# Mutating a nanobody against a Hydrogenobaculum thioredoxin

Target, thioredoxin from an unclassified Hydrogenobaculum: MFKDMIEVTDKDIYQKVMASDTPAILIVTSPDNPRNQEFYEAIAKYIKLYGDKIGFYYLDTTKNDSQQDFGLWAEPSILCFAETMEMDRYENPPTDEQLQASINRMLRIK

Starting nanobody: QVQLQESGGGLVQPGGSLRLSCAASGFTFSLLIMGWFRQAPGKEREFVAASSRRGLFQNYADSVKGRFTISTDNAKNTVYLQMNSLNSGDTAVYYCAASTRFIFNVGPPERYDYWGQGTQVTVSS

Folding the sequences together gives this model.
Amino acid sequence: MFKDMIEVTDKDIYQKVMASDTPAILIVTSPDNPRNQEFYEAIAKYIKLYGDKIGFYYLDTTKNDSQQDFGLWAEPSILCFAETMEMDRYENPPTDEQLQASINRMLRIK
Amino acid sequence: QVQLQESGGGLVQPGGSLRLSCAASGFTFSLLIMGWFRQAPGKEREFVAASSRRGLFQNYADSVKGRFTISTDNAKNTVYLQMNSLNSGDTAVYYCAASTRFIFNVGPPERYDYWGQGTQVTVSS
Repeated sequence: MFKDMIEVTDKDIYQKVMASDTPAILIVTSPDNPRNQEFYEAIAKYIKLYGDKIGFYYLDTTKNDSQQDFGLWAEPSILCFAETMEMDRYENPPTDEQLQASINRMLRIK
Repeated sequence: QVQLQESGGGLVQPGGSLRLSCAASGFTFSLLIMGWFRQAPGKEREFVAASSRRGLFQNYADSVKGRFTISTDNAKNTVYLQMNSLNSGDTAVYYCAASTRFIFNVGPPERYDYWGQGTQVTVSS
């Protein structure tokens, strides 16, 4: 679905995304969602800039159930995790300003 | 905007059982984690158990593993705590708590946005 992101499933999402001290950005969507490209383009440059400090993941809602615990109103959605908790969520593609602010909080940049 | 109401506390003999309930009202769709804490006199509030909305993620304090079971009924916006094999160390006020964010480390009480009034559980010796 997204070549430069890591697929997670119900088996490993908590270990990789949430239990780690490494911050994570997660896209929750399905393969055929017409908004996938728009959401991916909102984060693509940040994968290059922060890929060594932030894990970038996706969860396929056609194969998994864990997303039902996230209380999401829209698909696609972006969830930002740090310090073993959700820091931000986006149910529309974030602007560069919004995403940079989320990343600063996730990395504790002052 | 969210209110939590506990019930089911009371007096019980050692080795007995109780089932606590916590009913949520208001903007309950925003609640992602619900759980239970307890506080004995003179002690800090301590984590007991927590569950995600659909029960796909659950966690227990070591002191209650194997004796307590958390469960949810989403149709009623209610979380339950089944307490078995009770002993005097379980005597406390039990508080329901809820978070509007998904949290993995469920132990710190400051991660919870809403709290109930508490229900007393007393295990007589």

The site spanned helical target residues (Tyr14, Met18, Ala19, Gln68, Asp69), loops (Phe70, Glu83, Thr84) and a strand (Met85, Glu86). The nanobody's CDR1 met Phe70, CDR2 gathered around Asp69, and CDR3 ran along the strand. Numbering is sequential along each chain, with no antibody scheme, and mutations are always in the nanobody. Every structure and outcome here was computed, and none was confirmed by experiment.

## 1. Arg54Tyr

Arg54 in CDR2 lay against the target's Gln68 and hydrogen-bonded to it. With tyrosine there, predicted affinity was essentially unchanged, so the start remained the working design. The ring touched Gln68 and Asp69 and the backbone bond to Asp69 survived, perhaps offsetting the lost bond to Gln68.

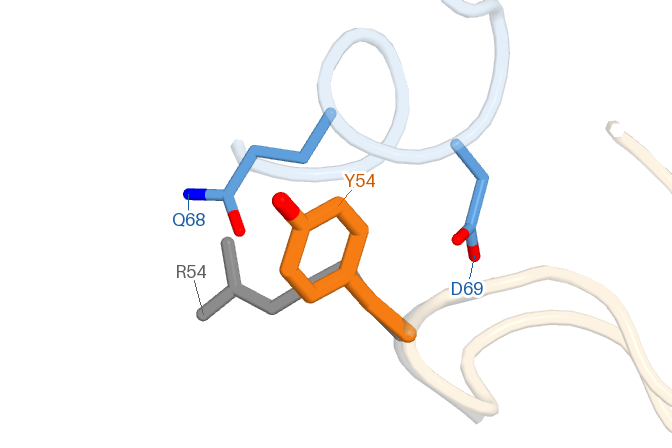
Arg54Tyr beside Gln68 and Asp69, with the old side chain gray, the new one orange and target residues blue. Dashes in these pictures mark polar contacts in a single prediction; the text follows the consensus of the predictions, so the two can differ.

## 2. Phe102Trp + Asn105Tyr

In CDR3, Phe102 nestled among the target's Tyr14, Met18, Asp69 and Phe70, while Asn105 grazed Thr84. The mutant underperformed in silico and was dropped. Trp102 kept those neighbors and reached Phe81, and Tyr105 settled against Thr84, so the contacts did not explain the decline.

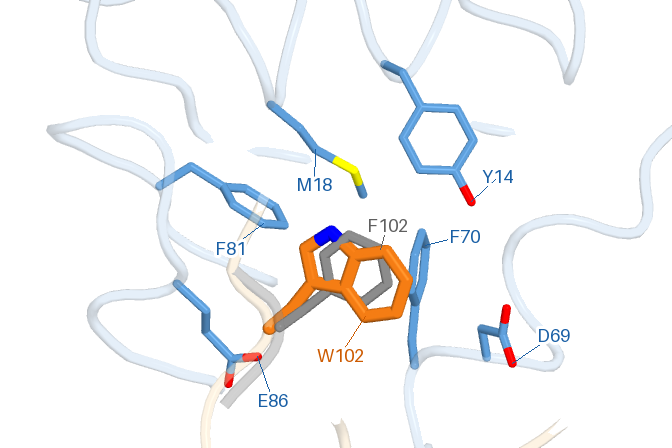
Phe102Trp with target Tyr14, Met18, Asp69, Phe70, Phe81 and Glu86.

## 3. Arg54Tyr + Phe104Tyr

The tyrosine at 54, replacing the arginine beside Gln68, returned with a mutation of CDR3's Phe104, which rested on the target's Tyr14, Met18, Ala19 and Thr84. Predicted affinity increased, and this became the working design. Tyr104 preserved those contacts and the backbone bond to Thr84. Since Arg54Tyr alone had been neutral, the gain probably came from Tyr104, whose hydroxyl may suit the edge of this greasy patch.

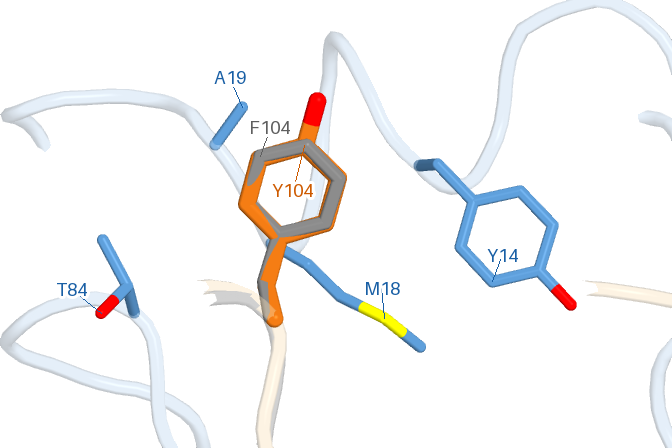
Phe104Tyr against target Tyr14, Met18, Ala19 and Thr84.

## 4. Asn105Asp

Asn105 now leaned on the target's Thr84. Computed binding held about level with aspartate, and the working design stood. Asp105 only brushed Thr84, suggesting that this side chain contributed little.

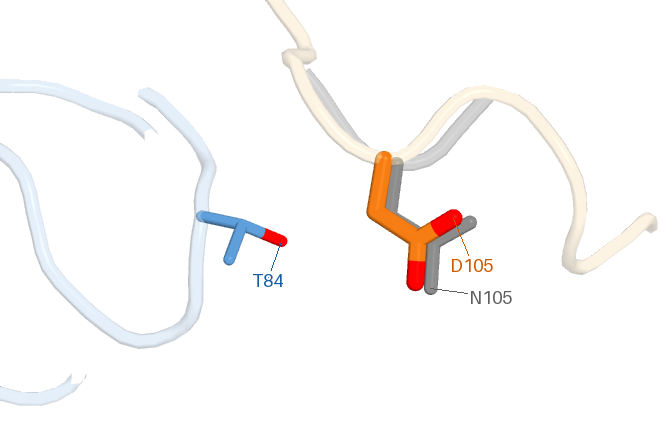
Asn105Asp near target Thr84.

## 5. Leu32Arg

Leu32 in CDR1 made a hydrophobic contact with the target's Phe70. Arginine was predicted to weaken binding greatly and was discarded. It still touched Phe70 and bonded to its backbone, but brought positive charge close to the target's Arg89. Repulsion was a likely cause, and the nanobody also lost backbone bonds to Asp69 and Glu86.

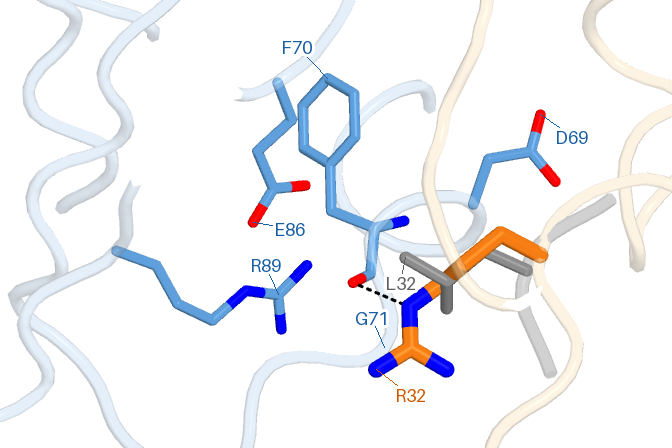
Leu32Arg with target Asp69, Phe70, Gly71, Glu86 and Arg89.

## 6. Leu56Gln + Tyr104Gln

Leu56 in CDR2 touched the target's Ser66 and Asp69, and Tyr104 covered the patch around Met18. Computed binding went down sharply, and neither glutamine was kept. No reliable pose emerged. Losing the aromatic ring was a plausible cause, but the two mutations could not be separated.

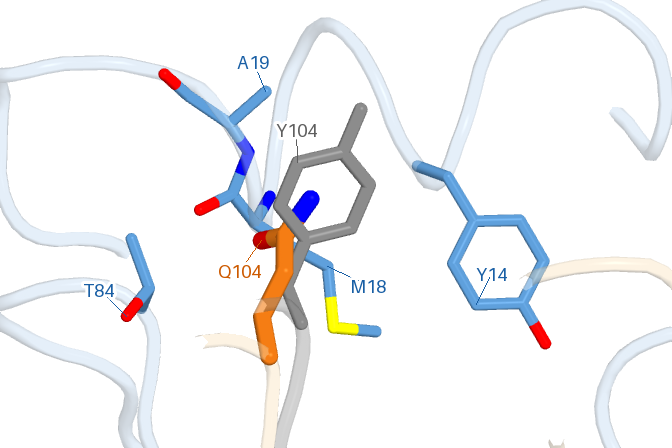
Tyr104Gln with target Tyr14, Met18, Ala19 and Thr84.

## 7. Phe102Trp + Tyr104Ile

Phe102 and Tyr104 both contacted the target's Tyr14 and Met18. Replacing them together was expected to reduce affinity severely, so the working design stayed. The binding mode was too uncertain to read, though enlarging one ring while removing the other may have spoiled their joint fit.

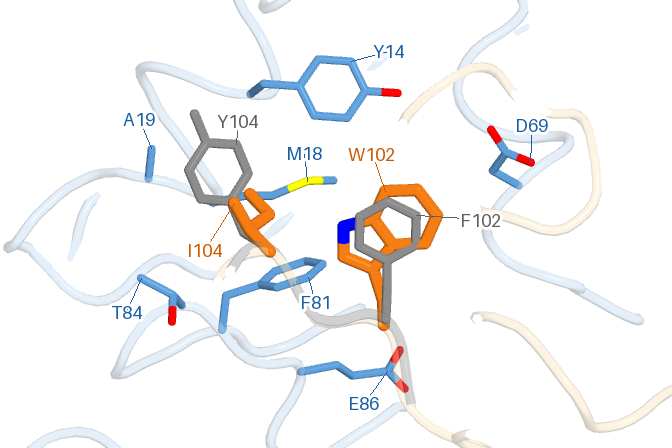
Phe102Trp + Tyr104Ile with target Tyr14, Met18, Ala19, Phe81, Thr84 and Glu86.

## 8. Arg53Tyr + Gly55Pro

In CDR2, Arg53 made a backbone hydrogen bond to the target's Asp69, which Gly55 barely reached. This mutant underperformed badly in silico and was set aside. It could not be placed with confidence. Proline restricts the backbone and might have distorted the loop, although Tyr53 could also have been responsible.

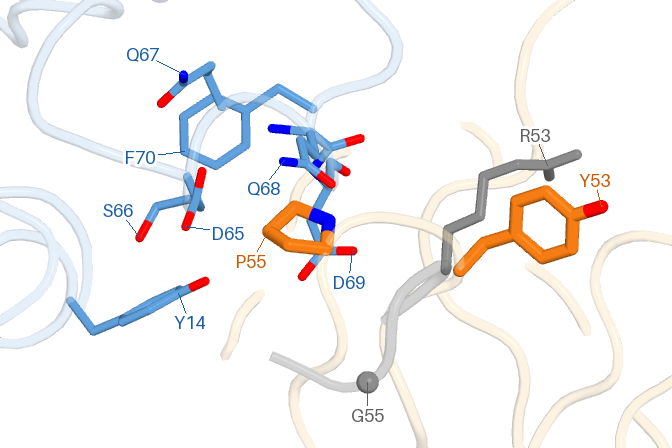
Arg53Tyr + Gly55Pro laid onto the earlier design's pose, near target Asp65, Ser66, Gln68, Asp69 and Phe70.

## 9. Leu32Val

The leucine against the target's Phe70 was shortened to valine. This was predicted to strengthen binding, and the mutant became the working design. Val32 still met Phe70, while the nanobody's Phe102 gained the target's Phe81 and Tyr54 slipped off Asp69. A compact, uncharged side chain may have let CDR3 seat better.

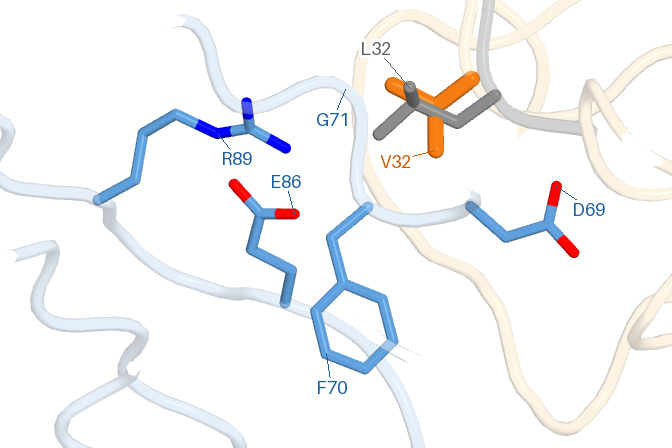
Leu32Val with target Asp69, Phe70, Gly71, Glu86 and Arg89.

## 10. Tyr104Leu + Asn105Leu

Tyr104 spanned the target's Tyr14, Met18, Ala19 and Thr84, and Asn105 shared a backbone bond with Thr84. With two leucines, predicted affinity decreased steeply, and the pair was rejected. Leu105 lay along Glu83, Thr84 and Met85, but Leu104 hardly touched the target and Phe102 lost Tyr14. The new contacts apparently could not replace those of the ring.

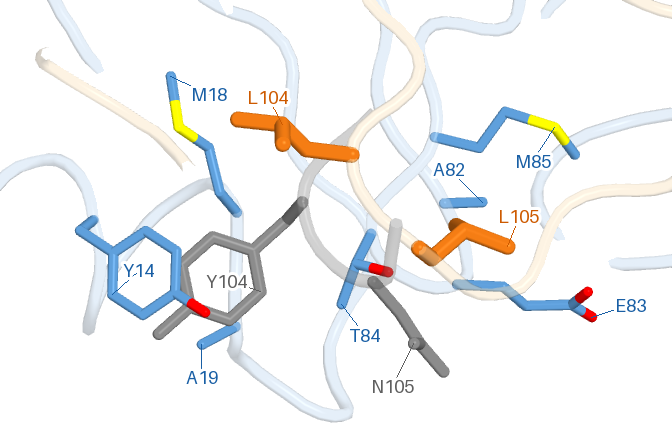
Tyr104Leu + Asn105Leu with target Tyr14, Met18, Ala19, Glu83, Thr84 and Met85.

## 11. Phe57Ile + Tyr104Ser

Phe57 in CDR2 and Tyr104 both leaned on the target's Tyr14. Computed binding went down, leaving the working design in place. Ile57 retained Tyr14. Ser104 touched Met18 and bonded to the backbones of Met18 and Thr84, but gave up Tyr14 and Ala19. Polar bonds seemed a poor trade for aromatic surface, though Ile57 may have shared the cost.

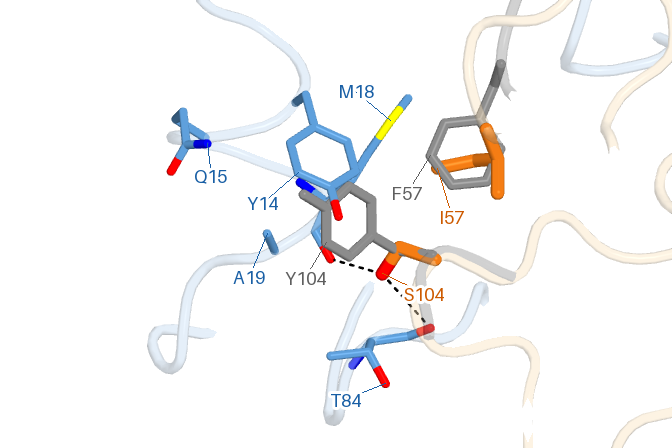
Tyr104Ser + Phe57Ile with target Tyr14, Gln15, Met18, Ala19 and Thr84.

## 12. Gly55Lys + Phe102Ile

Gly55 skimmed the target's Asp69, while Phe102 sat among Tyr14, Met18, Phe70 and Phe81. The pair was expected to reduce affinity and was not retained. Lys55 formed no salt bridge with Asp69. Ile102 kept the backbone bonds to Glu86 but exchanged Tyr14 for Leu79, so either the lost ring or the lost glycine could have mattered.

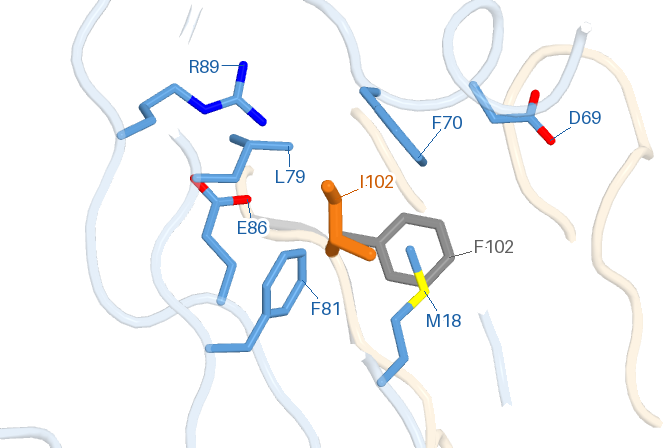
Phe102Ile with target Met18, Phe70, Leu79, Phe81 and Glu86.

## 13. Phe57Lys

Phe57 had the target's Tyr14 as its partner. The lysine mutant fell far below the working design in predicted affinity and was abandoned. Lys57 made only glancing contact with Tyr14 and Asp69, and Arg53 lost its backbone bond to Asp69. Tyr14 appeared to need a hydrophobic neighbor that a flexible, charged chain could not supply.

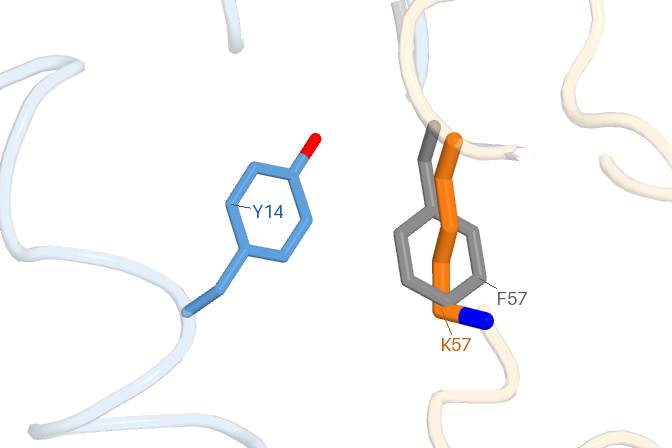
Phe57Lys beside target Tyr14.

## 14. Val32Ala + Gly55Leu

Val32 contacted the target's Phe70, and Gly55 lay at the fringe of Asp69. Together the mutations were predicted to weaken binding markedly, and both were dropped. No dependable complex was obtained. Alanine may have been too small for Phe70, or leucine may have strained the CDR2 turn.

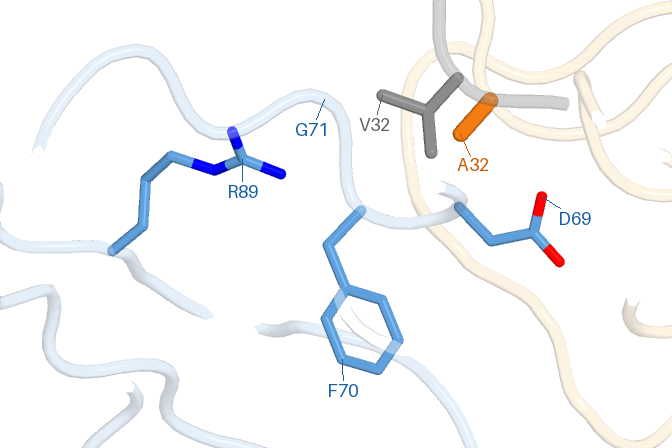
Val32Ala with target Asp69, Phe70, Gly71 and Arg89.

## 15. Tyr54Arg + Gly55Asp

Tyr54 rested against the target's Gln68, with Gly55 just within reach of Asp69. The mutant underperformed the working design in silico and went no further. Arg54 lost the Gln68 contact, Asp55 scarcely met Asp69, and Arg53's backbone bond disappeared. Arginine and tyrosine had earlier been interchangeable, so suspicion fell on Asp55, which replaced a glycine with an acid near another acid.

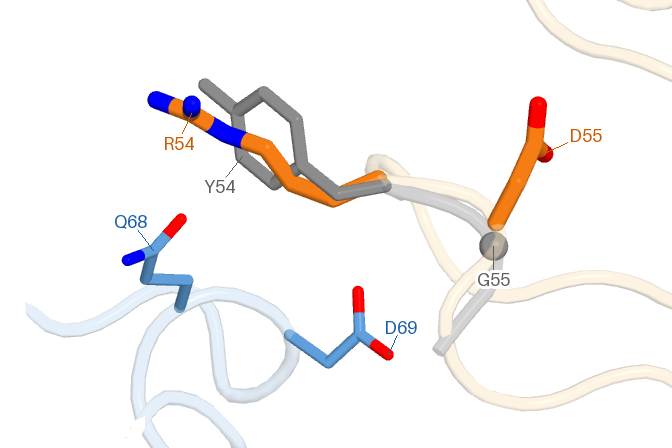
Tyr54Arg + Gly55Asp near target Gln68 and Asp69.

## 16. Leu56Arg + Asn105Asp

Leu56 lay against the target's Asp65 and Asp69, and Asn105 was backbone-bonded to Thr84. Computed binding went up, and both mutations entered the working design. Arg56 kept the leucine's contacts while adding a salt bridge to Asp69 and a hydrogen bond to Gln68. Asp105 hardly met Thr84 and had been neutral alone in an earlier background, so the likelier source was Arg56's complementary charge.

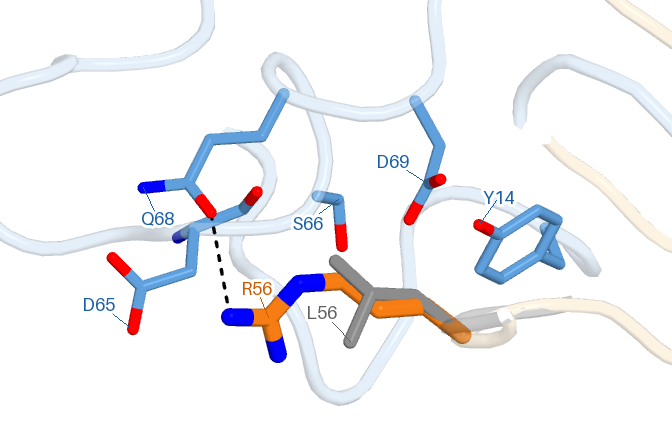
Leu56Arg with target Tyr14, Asp65, Ser66, Gln68 and Asp69.

## 17. Tyr54Leu

Tyr54 touched the target's Gln68 and Asp69. Predicted affinity decreased with leucine, so tyrosine stayed. Leu54 kept Gln68 and the backbone bond to Asp69 but no longer rested on the aspartate. Hydrogen bonds from Arg53 to Asp69, Arg56 to Gln68 and Tyr104 to the target's Gln15 also vanished, suggesting that the shorter side chain supported the pose less well.

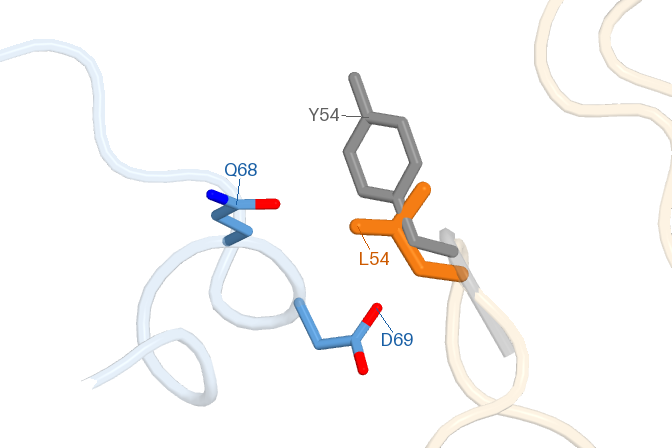
Tyr54Leu beside target Gln68 and Asp69.

## What this target wants

The best design carried Leu32Val + Arg54Tyr + Leu56Arg + Phe104Tyr + Asn105Asp and far outperformed the start in silico, with a confidently predicted interface.

Its sequence: QVQLQESGGGLVQPGGSLRLSCAASGFTFSLVIMGWFRQAPGKEREFVAASSRYGRFQNYADSVKGRFTISTDNAKNTVYLQMNSLNSGDTAVYYCAASTRFIYDVGPPERYDYWGQGTQVTVSS

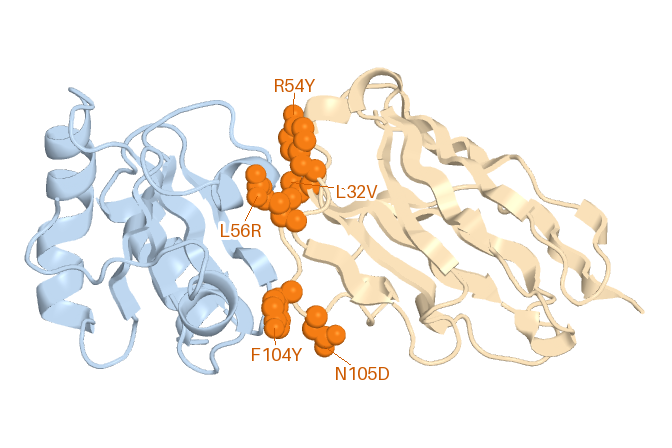
The final complex, with the target pale blue, the nanobody pale orange and side chains differing from the start as orange spheres.

The predictions favored hydrophobic cover for the target's Tyr14, Met18 and Phe70: phenylalanine at nanobody positions 57 and 102, compact valine at 32, and tyrosine at 104, where it could also bond to Gln15. Backbone bonds from 102 and 104 held CDR3 to the target's Glu86 and Thr84, supported by contacts from the unmutated Arg101 and Arg111. Around the target's Gln68 and Asp69, they favored arginine at 56 and tyrosine over leucine at 54, alongside the nanobody's Ser52. Position 105 tolerated asparagine or aspartate.

They disfavored arginine at 32, near the target's Arg89, and lysine at 57. Every mutant that replaced Gly55 or Phe102, or removed the ring at 104, also lost predicted affinity. Each of those carried a second mutation, so keeping these residues was the cautious reading.